Antibody Fv design against ribosomal protein uS17

The target was uS17, a protein of the small ribosomal subunit, from Candidatus Mesenet. Its site combined several strands with loops bearing basic, aromatic and aliphatic side chains. All structures and outcomes here came from model predictions, and none was measured.

Target sequence: MSKKVLCGTVISSKSNKTIMVSILSVARDRLYKKVVRRCKKYSVHNPYVDEFCNPYKEGDLVKIQEYRPISSTKKWIVFKEEMC

Starting Fv: VH: QVQLQESGAEVMKPGASVKISCKATGYTSTAQLAEWVKQRPGHGLEWIGEIDPKEGKIYYNEKFKGKATFTADTSSNTAYMQLSSLTSEDSAVYYCARLHEDELYWGQGTTLTVSS VL: DIELTQSPATLSVTPGDSVSLSCRASQSDYLIIHWYQQKSHESPRLLIKYNTVRDSGIPSRFSGSGSGTDFTLSINSVETEDFGMYFCQQHTINTATFGGGTKLEIK

The two are predicted to dock like this:
Amino acid sequence: MSKKVLCGTVISSKSNKTIMVSILSVARDRLYKKVVRRCKKYSVHNPYVDEFCNPYKEGDLVKIQEYRPISSTKKWIVFKEEMC
Amino acid sequence: QVQLQESGAEVMKPGASVKISCKATGYTSTAQLAEWVKQRPGHGLEWIGEIDPKEGKIYYNEKFKGKATFTADTSSNTAYMQLSSLTSEDSAVYYCARLHEDELYWGQGTTLTVSS
Amino acid sequence: DIELTQSPATLSVTPGDSVSLSCRASQSDYLIIHWYQQKSHESPRLLIKYNTVRDSGIPSRFSGSGSGTDFTLSINSVETEDFGMYFCQQHTINTATFGGGTKLEIK
């Protein structure tokens, strides 16, 4: 993949064509070389809400890809590998 | 109702510069993107580049670096494209498109004629 | 840089025919493809966004499909107002490319 794709967990899907996704990252923090787990939340565009395929629910795993600004907060779109 | 108005047709001499405007009305806030497209007769659509007025990010198609310069005025929701060092190859219709909340609108096009 | 090749260059049909317009990418990179219609002396009009999603107000006879390097715009039962040019476009975070276009004309 030459494009930035992340995998995360859906934490909200109630908004119009927007899902909230939590991305877990693991980083080495501070001089003590500790492993730190961080969660970052993204507003993700889901243009496929009207299709028949599996609508996203809280707790679902989802891939997201970086995209042009769709709105001031949405610069990510659901990564849909296949159409169901 | 959203409308895009581009500046009017221009007839220019080689070597001059021109600034084309694209004003958006009917939005409740500043549009997220302005994109610029060139169309010569007998050619398809060419993407020139884009500007994100809120973040100030600008991307150019490599072919148009040095030719096109984008600016924007967020208070009037107007995007601008300046074309420099005009040649006959720059004669074309230039479209702007504005993206806001996943809605894309097109301007009417600006015809540029570069002749002696 | 990704190139988009549209075929055929010209497609001559009778109203009522069903047609498919091809857009082929030079690289497979999980592309996001948009489709535009342009009638003579008019601005382009967005038909299909995000590979498969009809834009608001677009008739259901238009549909988009495909993945990888091969993308298709389908028009089920062409109507007289459908004649014109059709362009595919890929767009990323910072670049875009249009295909060369397919002219849909009356036979």

Binder residues are marked HC (heavy chain) or LC (light chain), and all others belong to the target. Numbering is sequential along each chain. Each round was compared with the reference, the best design up to that point.

1. HC D52N + HC D102R + LC D29G was predicted to be strongly deleterious and gave no reliable pose. In the reference, HC Asp102 in CDR-H3 hydrogen-bonded to His45 and paired backbones with Ile70, LC Asp29 in CDR-L1 formed a salt bridge with Lys3, and HC Asp52 in CDR-H2 grazed Pro69. Removing three acids and adding an arginine plausibly suited this basic surface poorly, though no one mutation could be blamed.

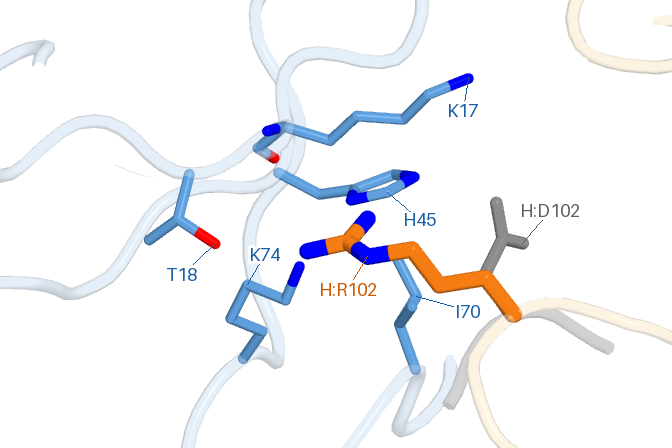
HC D102R is shown with target His45, Ile70 and Lys74, with the old side chain gray, the new one orange and target residues blue. Only one of the repeated predictions is pictured each time, with dashes for its possible hydrogen bonds; the text follows the consensus of the predictions, so the two can differ.

2. With HC D52E + LC Y30I, predicted affinity was far lower, and the model could not place the Fv with confidence. LC Tyr30 in CDR-L1 had rested against Phe79, where a branched isoleucine may have fitted less well. The longer acid at HC 52, beside Pro69, could equally have been responsible.

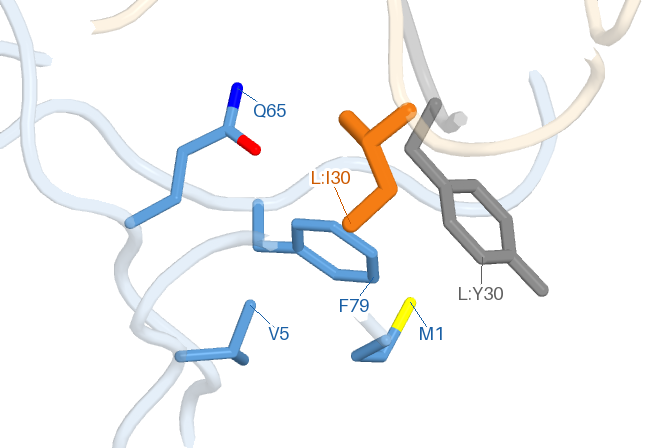
LC Y30I is shown with target Val5, Gln65 and Phe79.

3. LC Y30D + LC T92D brought a large predicted loss, leaving the binding mode unresolved. LC Thr92 in CDR-L3 had only brushed Lys3, Tyr67 and Arg68, while LC Tyr30 lay on Phe79. Carboxylates are costly to shield from water, which may have outweighed any attraction to the nearby basic residues.

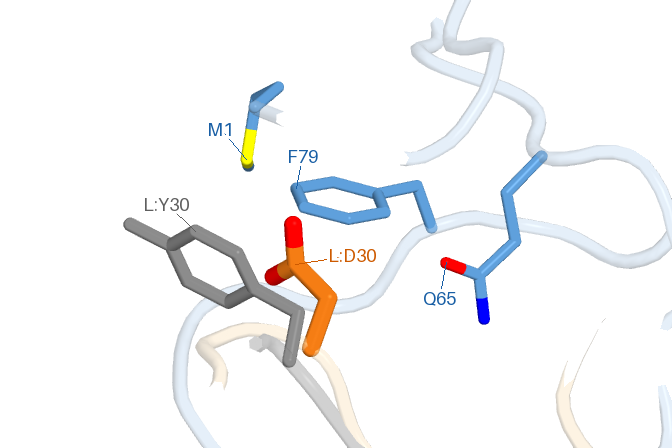
LC Y30D is shown with target Met1, Gln65 and Phe79.

4. LC Y30N outperformed the reference in silico and replaced it. The asparagine kept the contact with Phe79 and gained a hydrogen bond from its backbone to Lys3, while LC Tyr50 in CDR-L2 lost its packing on Tyr67. The new bond may explain the gain, and contact with Phe79 evidently did not require a ring.

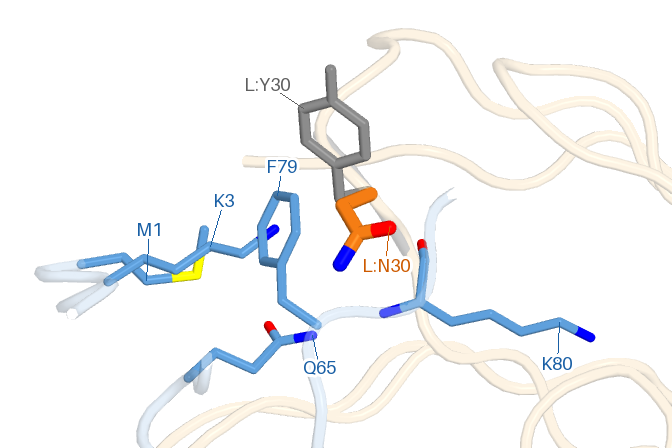
LC Y30N is shown with target Lys3, Phe79 and Lys80.

5. HC L33Y + LC I93M was predicted to be beneficial, and both mutations were carried forward. HC Tyr33 in CDR-H1 covered Arg68 and Pro69 as the leucine had, and LC Met93 in CDR-L3 still lay against Glu66 and Tyr67. HC Asp52 now packed on Pro69 and HC Glu101 paired backbones with Ile70, although HC Gln32 and HC Glu101 lost contact with Ser71. A ring offers a broad face to arginine and proline, and methionine is adaptable, but their contributions were not separated.

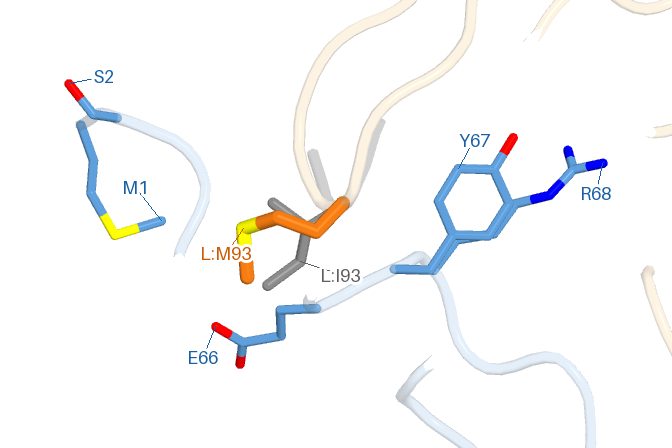
LC I93M is shown with target Glu66, Tyr67 and Arg68.

6. LC I32E + LC N94L made the Fv much less likely to bind, by the model, and no dependable complex emerged. LC Ile32 in CDR-L1 had sat against Tyr67 and Ile77, whereas LC Asn94 in CDR-L3 hardly reached Met1. Putting a charge into that hydrophobic contact seemed the likelier cause.

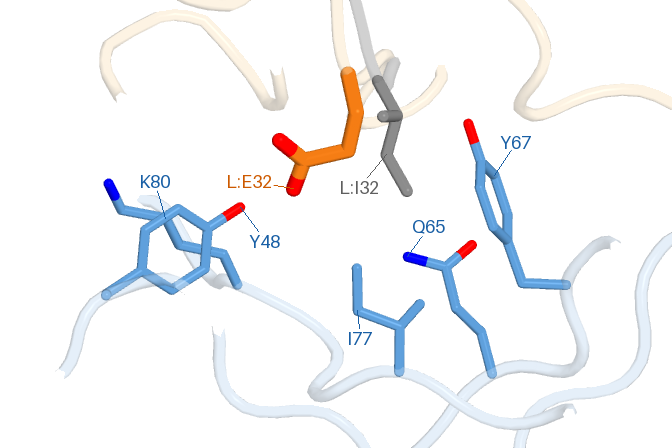
LC I32E is shown with target Gln65, Tyr67 and Ile77.

7. HC Y33Q + HC E35Q + HC D102Y underperformed severely in silico, with no trustworthy pose. The mutations removed the ring over Arg68 and Pro69, the charge with which HC Glu35 in CDR-H1 paired with Arg68, and the aspartate bonded to His45. Any of these losses could have weakened the heavy chain's modelled hold.

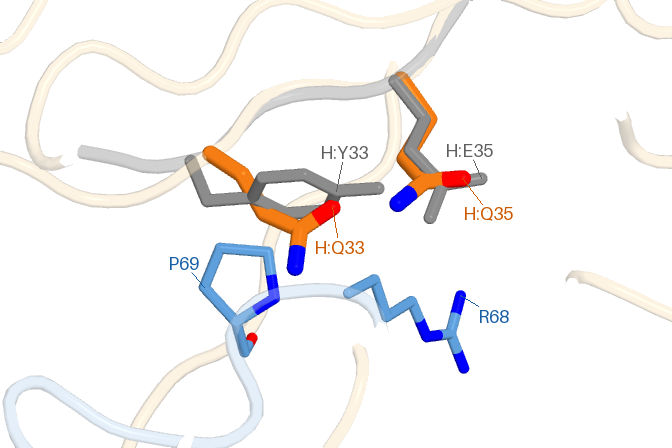
HC Y33Q + HC E35Q is shown with target Arg68 and Pro69.

8. For HC L99V + LC N30E + LC I32L, predicted affinity fell sharply and the pose shifted. HC Leu99 in CDR-H3 had touched Arg68 and Ile70, but the shorter valine reached only Ile70. LC Glu30 stayed on Phe79 without the asparagine's hydrogen bonds to Lys3 and the Lys80 backbone, while LC Leu32 kept Tyr67 and Ile77. Hydrogen bonds also disappeared between HC Glu101 and Ile70, LC Asp29 and Lys3, and LC His91 and Arg68, suggesting a disturbance across both chains.

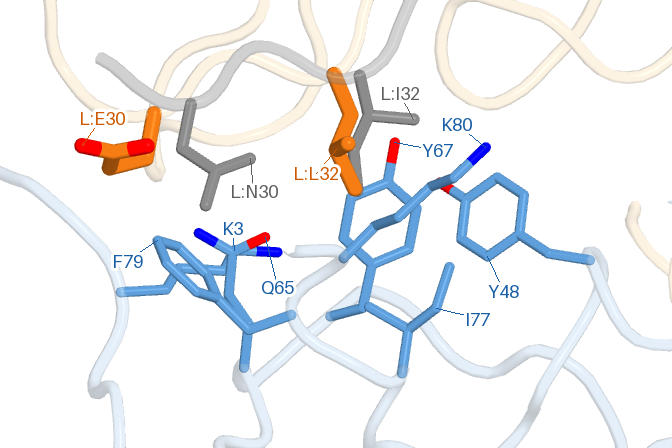
LC N30E + LC I32L is shown with target Tyr67, Ile77, Phe79 and Lys80.

9. A large predicted loss followed HC Y33D + LC Y50E, for which the pose was uncertain. LC Tyr50 had spanned His45, Pro47, Tyr48 and Ile77, and HC Tyr33 had covered Arg68 and Pro69. Acids probably could not replace such broad packing surfaces, even beside an arginine.

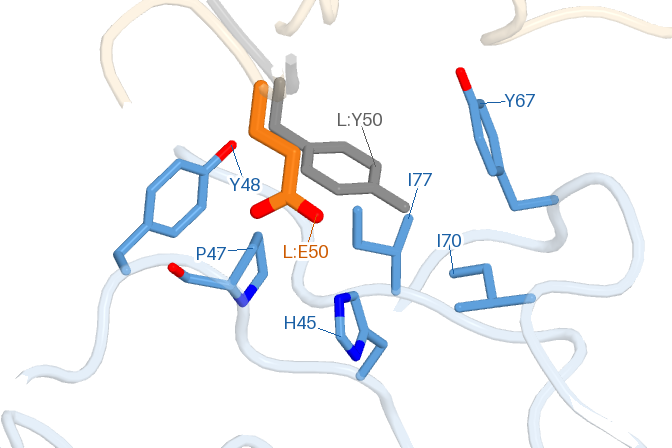
LC Y50E is shown with target His45, Pro47, Tyr48 and Ile77.

10. HC D52L + LC Y50F was predicted to be deleterious. HC Leu52 kept the contact with Pro69 but lost the salt bridge that the aspartate made with Lys75 in the reference. LC Phe50 retained the tyrosine's packing partners and added Tyr67. The cost could have come from the lost charge, the leucine's bulk or the missing hydroxyl.

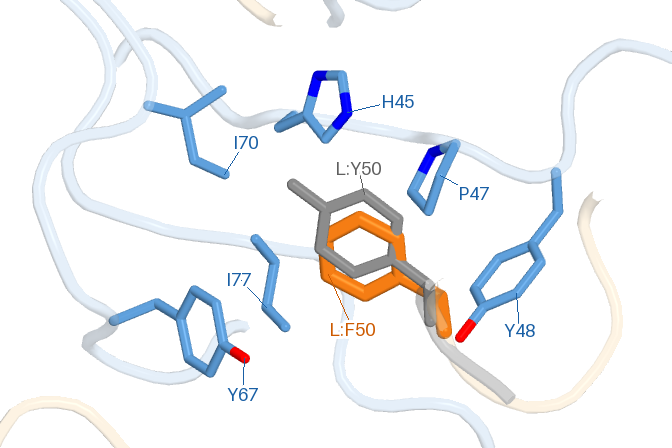
LC Y50F is shown with target His45, Pro47, Tyr48 and Tyr67.

11. HC D52A + LC N30Q was predicted to be about neutral, so the reference stood. HC Ala52 touched Pro69 without bridging to Lys75, LC Gln30 kept Phe79 but lost the bonds to Lys3 and Lys80, and HC Glu101 regained Ser71. Those polar contacts thus appeared dispensable here, making the lost salt bridge alone a weak explanation for round 10.

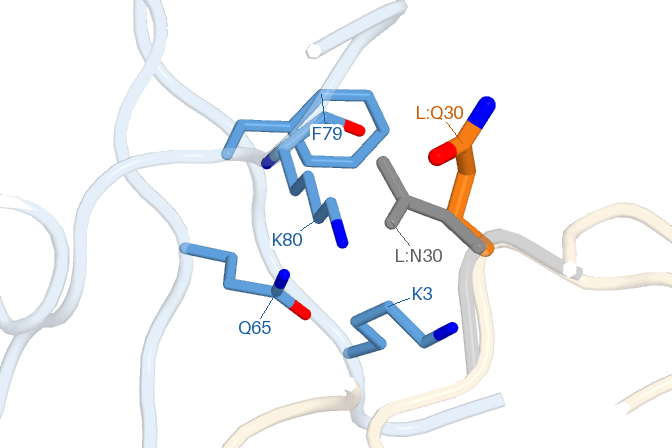
LC N30Q is shown with target Lys3, Phe79 and Lys80.

12. HC Y33A on its own left the Fv far less likely to bind, by the model, and without a credible pose. A methyl group could hardly cover Arg68 and Pro69 as tyrosine or the earlier leucine had, so this position appeared to need bulk.

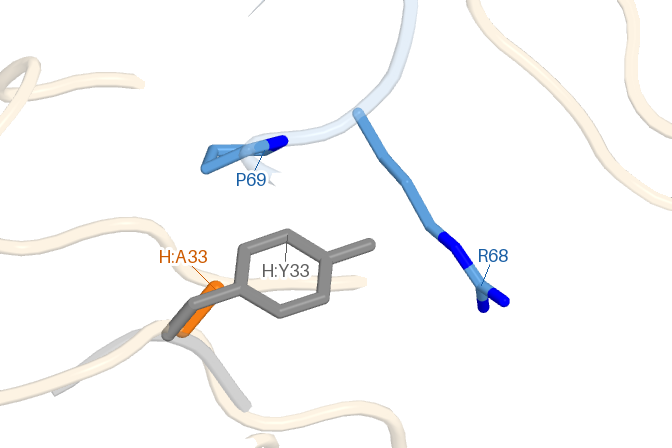
HC Y33A is shown with target Arg68 and Pro69.

13. HC E55Y + LC N30Y + LC Q90E gave a predicted gain and became the reference. In CDR-H2, HC Tyr55 traded the glutamate's salt bridge with Lys75 for a hydrogen bond to the Ser72 backbone. The restored LC Tyr30 lost the Lys80 bond but packed on Val5 and Phe79, with its backbone bonded to Lys3 and Gln65. LC Glu90 in CDR-L3 formed a salt bridge with Lys3, where glutamine had made no lasting contact. LC Thr92 also met Lys3, HC Glu101 met Ser71, and the LC Tyr50 backbone bonded to Tyr48. Closer engagement of Lys3 may have helped, but no mutation could be credited alone.

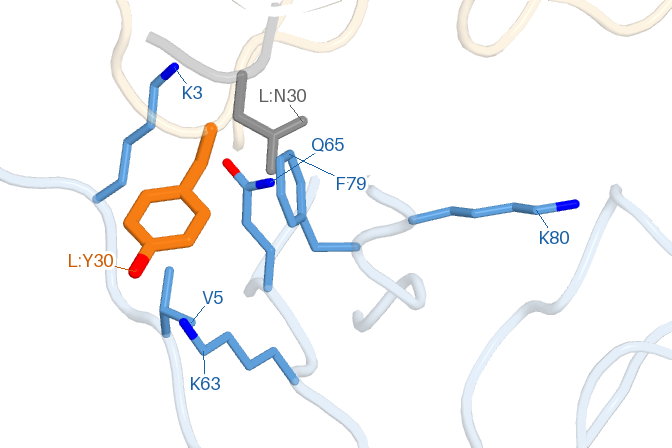
LC N30Y is shown with target Lys3, Val5, Gln65 and Phe79.

14. Predicted affinity was much lower with HC Y33R, and the model settled on no clear pose. Arginine offered size, but in place of the ring on Arg68 and Pro69 it probably set one positive charge against another.

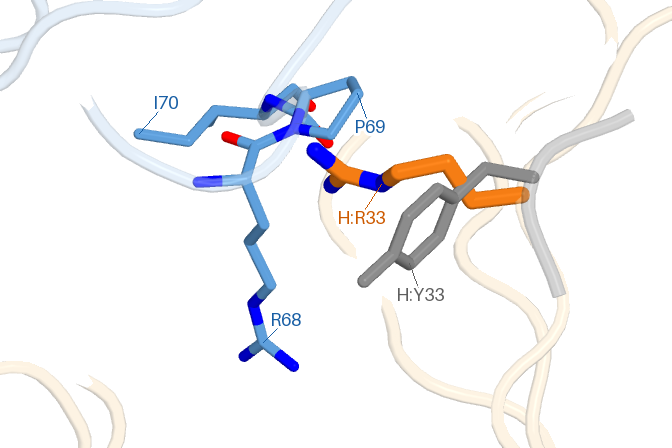
HC Y33R is shown with target Arg68, Pro69 and Ile70.

15. HC D102N was predicted to be highly deleterious, yielding no convincing complex. The aspartate had hydrogen-bonded to His45 and lain against both His45 and Ile70. Since asparagine has nearly the same shape, the carboxylate itself appeared to matter, consistent with the losses in rounds that put arginine or tyrosine here.

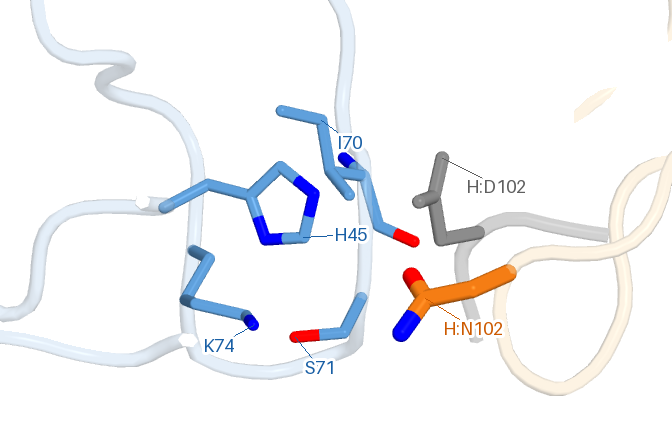
HC D102N is shown with target His45, Ile70 and Lys74.

16. LC M93Y performed about as well as the reference in silico and was not kept. Tyrosine lay against Glu66 and Tyr67 just as methionine had, suggesting room for differently shaped side chains but no benefit from a ring.

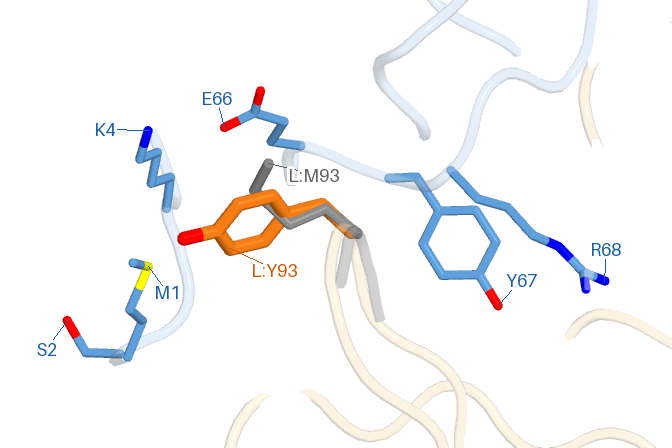
LC M93Y is shown with target Glu66, Tyr67 and Arg68.

17. HC E101R + LC Y30W + LC T52S produced a large predicted loss and could not be positioned reliably. HC Glu101 in CDR-H3 had contacted Ile70 and Ser71, LC Tyr30 had packed on Val5 and Phe79, and LC Thr52 in CDR-L2 had touched Met83. Charge reversal near a basic loop, an oversized ring or a lost methyl group might each have contributed.

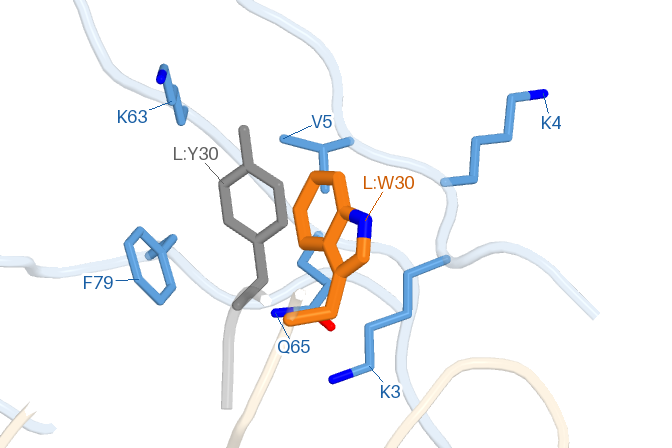
LC Y30W is shown with target Lys3, Val5, Gln65 and Phe79.

The best design was that of round 13, which far outperformed the start in silico and had a confidently predicted interface. It carried HC L33Y + HC E55Y + LC Q90E + LC I93M, with LC 30 back at its original tyrosine.

Final Fv: VH: QVQLQESGAEVMKPGASVKISCKATGYTSTAQYAEWVKQRPGHGLEWIGEIDPKYGKIYYNEKFKGKATFTADTSSNTAYMQLSSLTSEDSAVYYCARLHEDELYWGQGTTLTVSS VL: DIELTQSPATLSVTPGDSVSLSCRASQSDYLIIHWYQQKSHESPRLLIKYNTVRDSGIPSRFSGSGSGTDFTLSINSVETEDFGMYFCQEHTMNTATFGGGTKLEIK

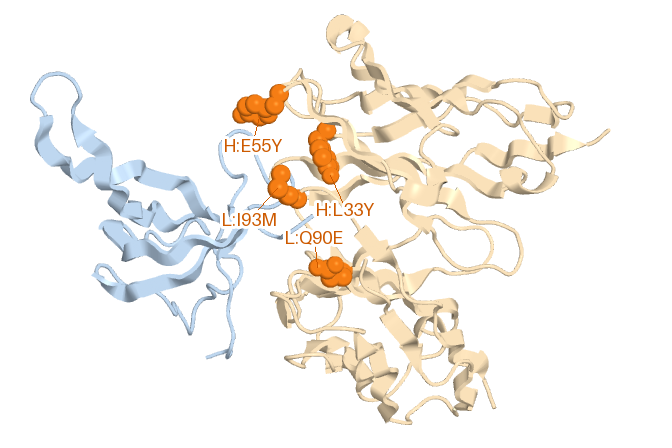
The final complex is shown with the target pale blue, the binder pale orange and side chains that differ from the start as orange spheres.

The predictions favored a binder that enclosed the target loop from Tyr67 to Ser72. The firmest evidence, from single mutations, supported a large uncharged side chain at HC 33 over Arg68 and Pro69, and aspartate at HC 102 beside His45 and Ile70. Combined mutations supported keeping HC Glu35 and HC Leu99 against Arg68, a hydrophobic LC 32 on Tyr67 and Ile77, and LC Tyr50 across His45, Pro47 and Tyr48. The best design also placed an acid at LC 90 facing Lys3 and a tyrosine at HC 55 reaching Ser72. There was more latitude at LC 30, which accepted tyrosine or a neutral amide against Phe79, and at LC 93, which accepted several sizeable uncharged residues. The model disfavored alanine or arginine at HC 33, loss of the carboxylate at HC 102, and variants that added heavy-chain arginines or put acids on the packing positions HC 33, LC 30, LC 32 and LC 50.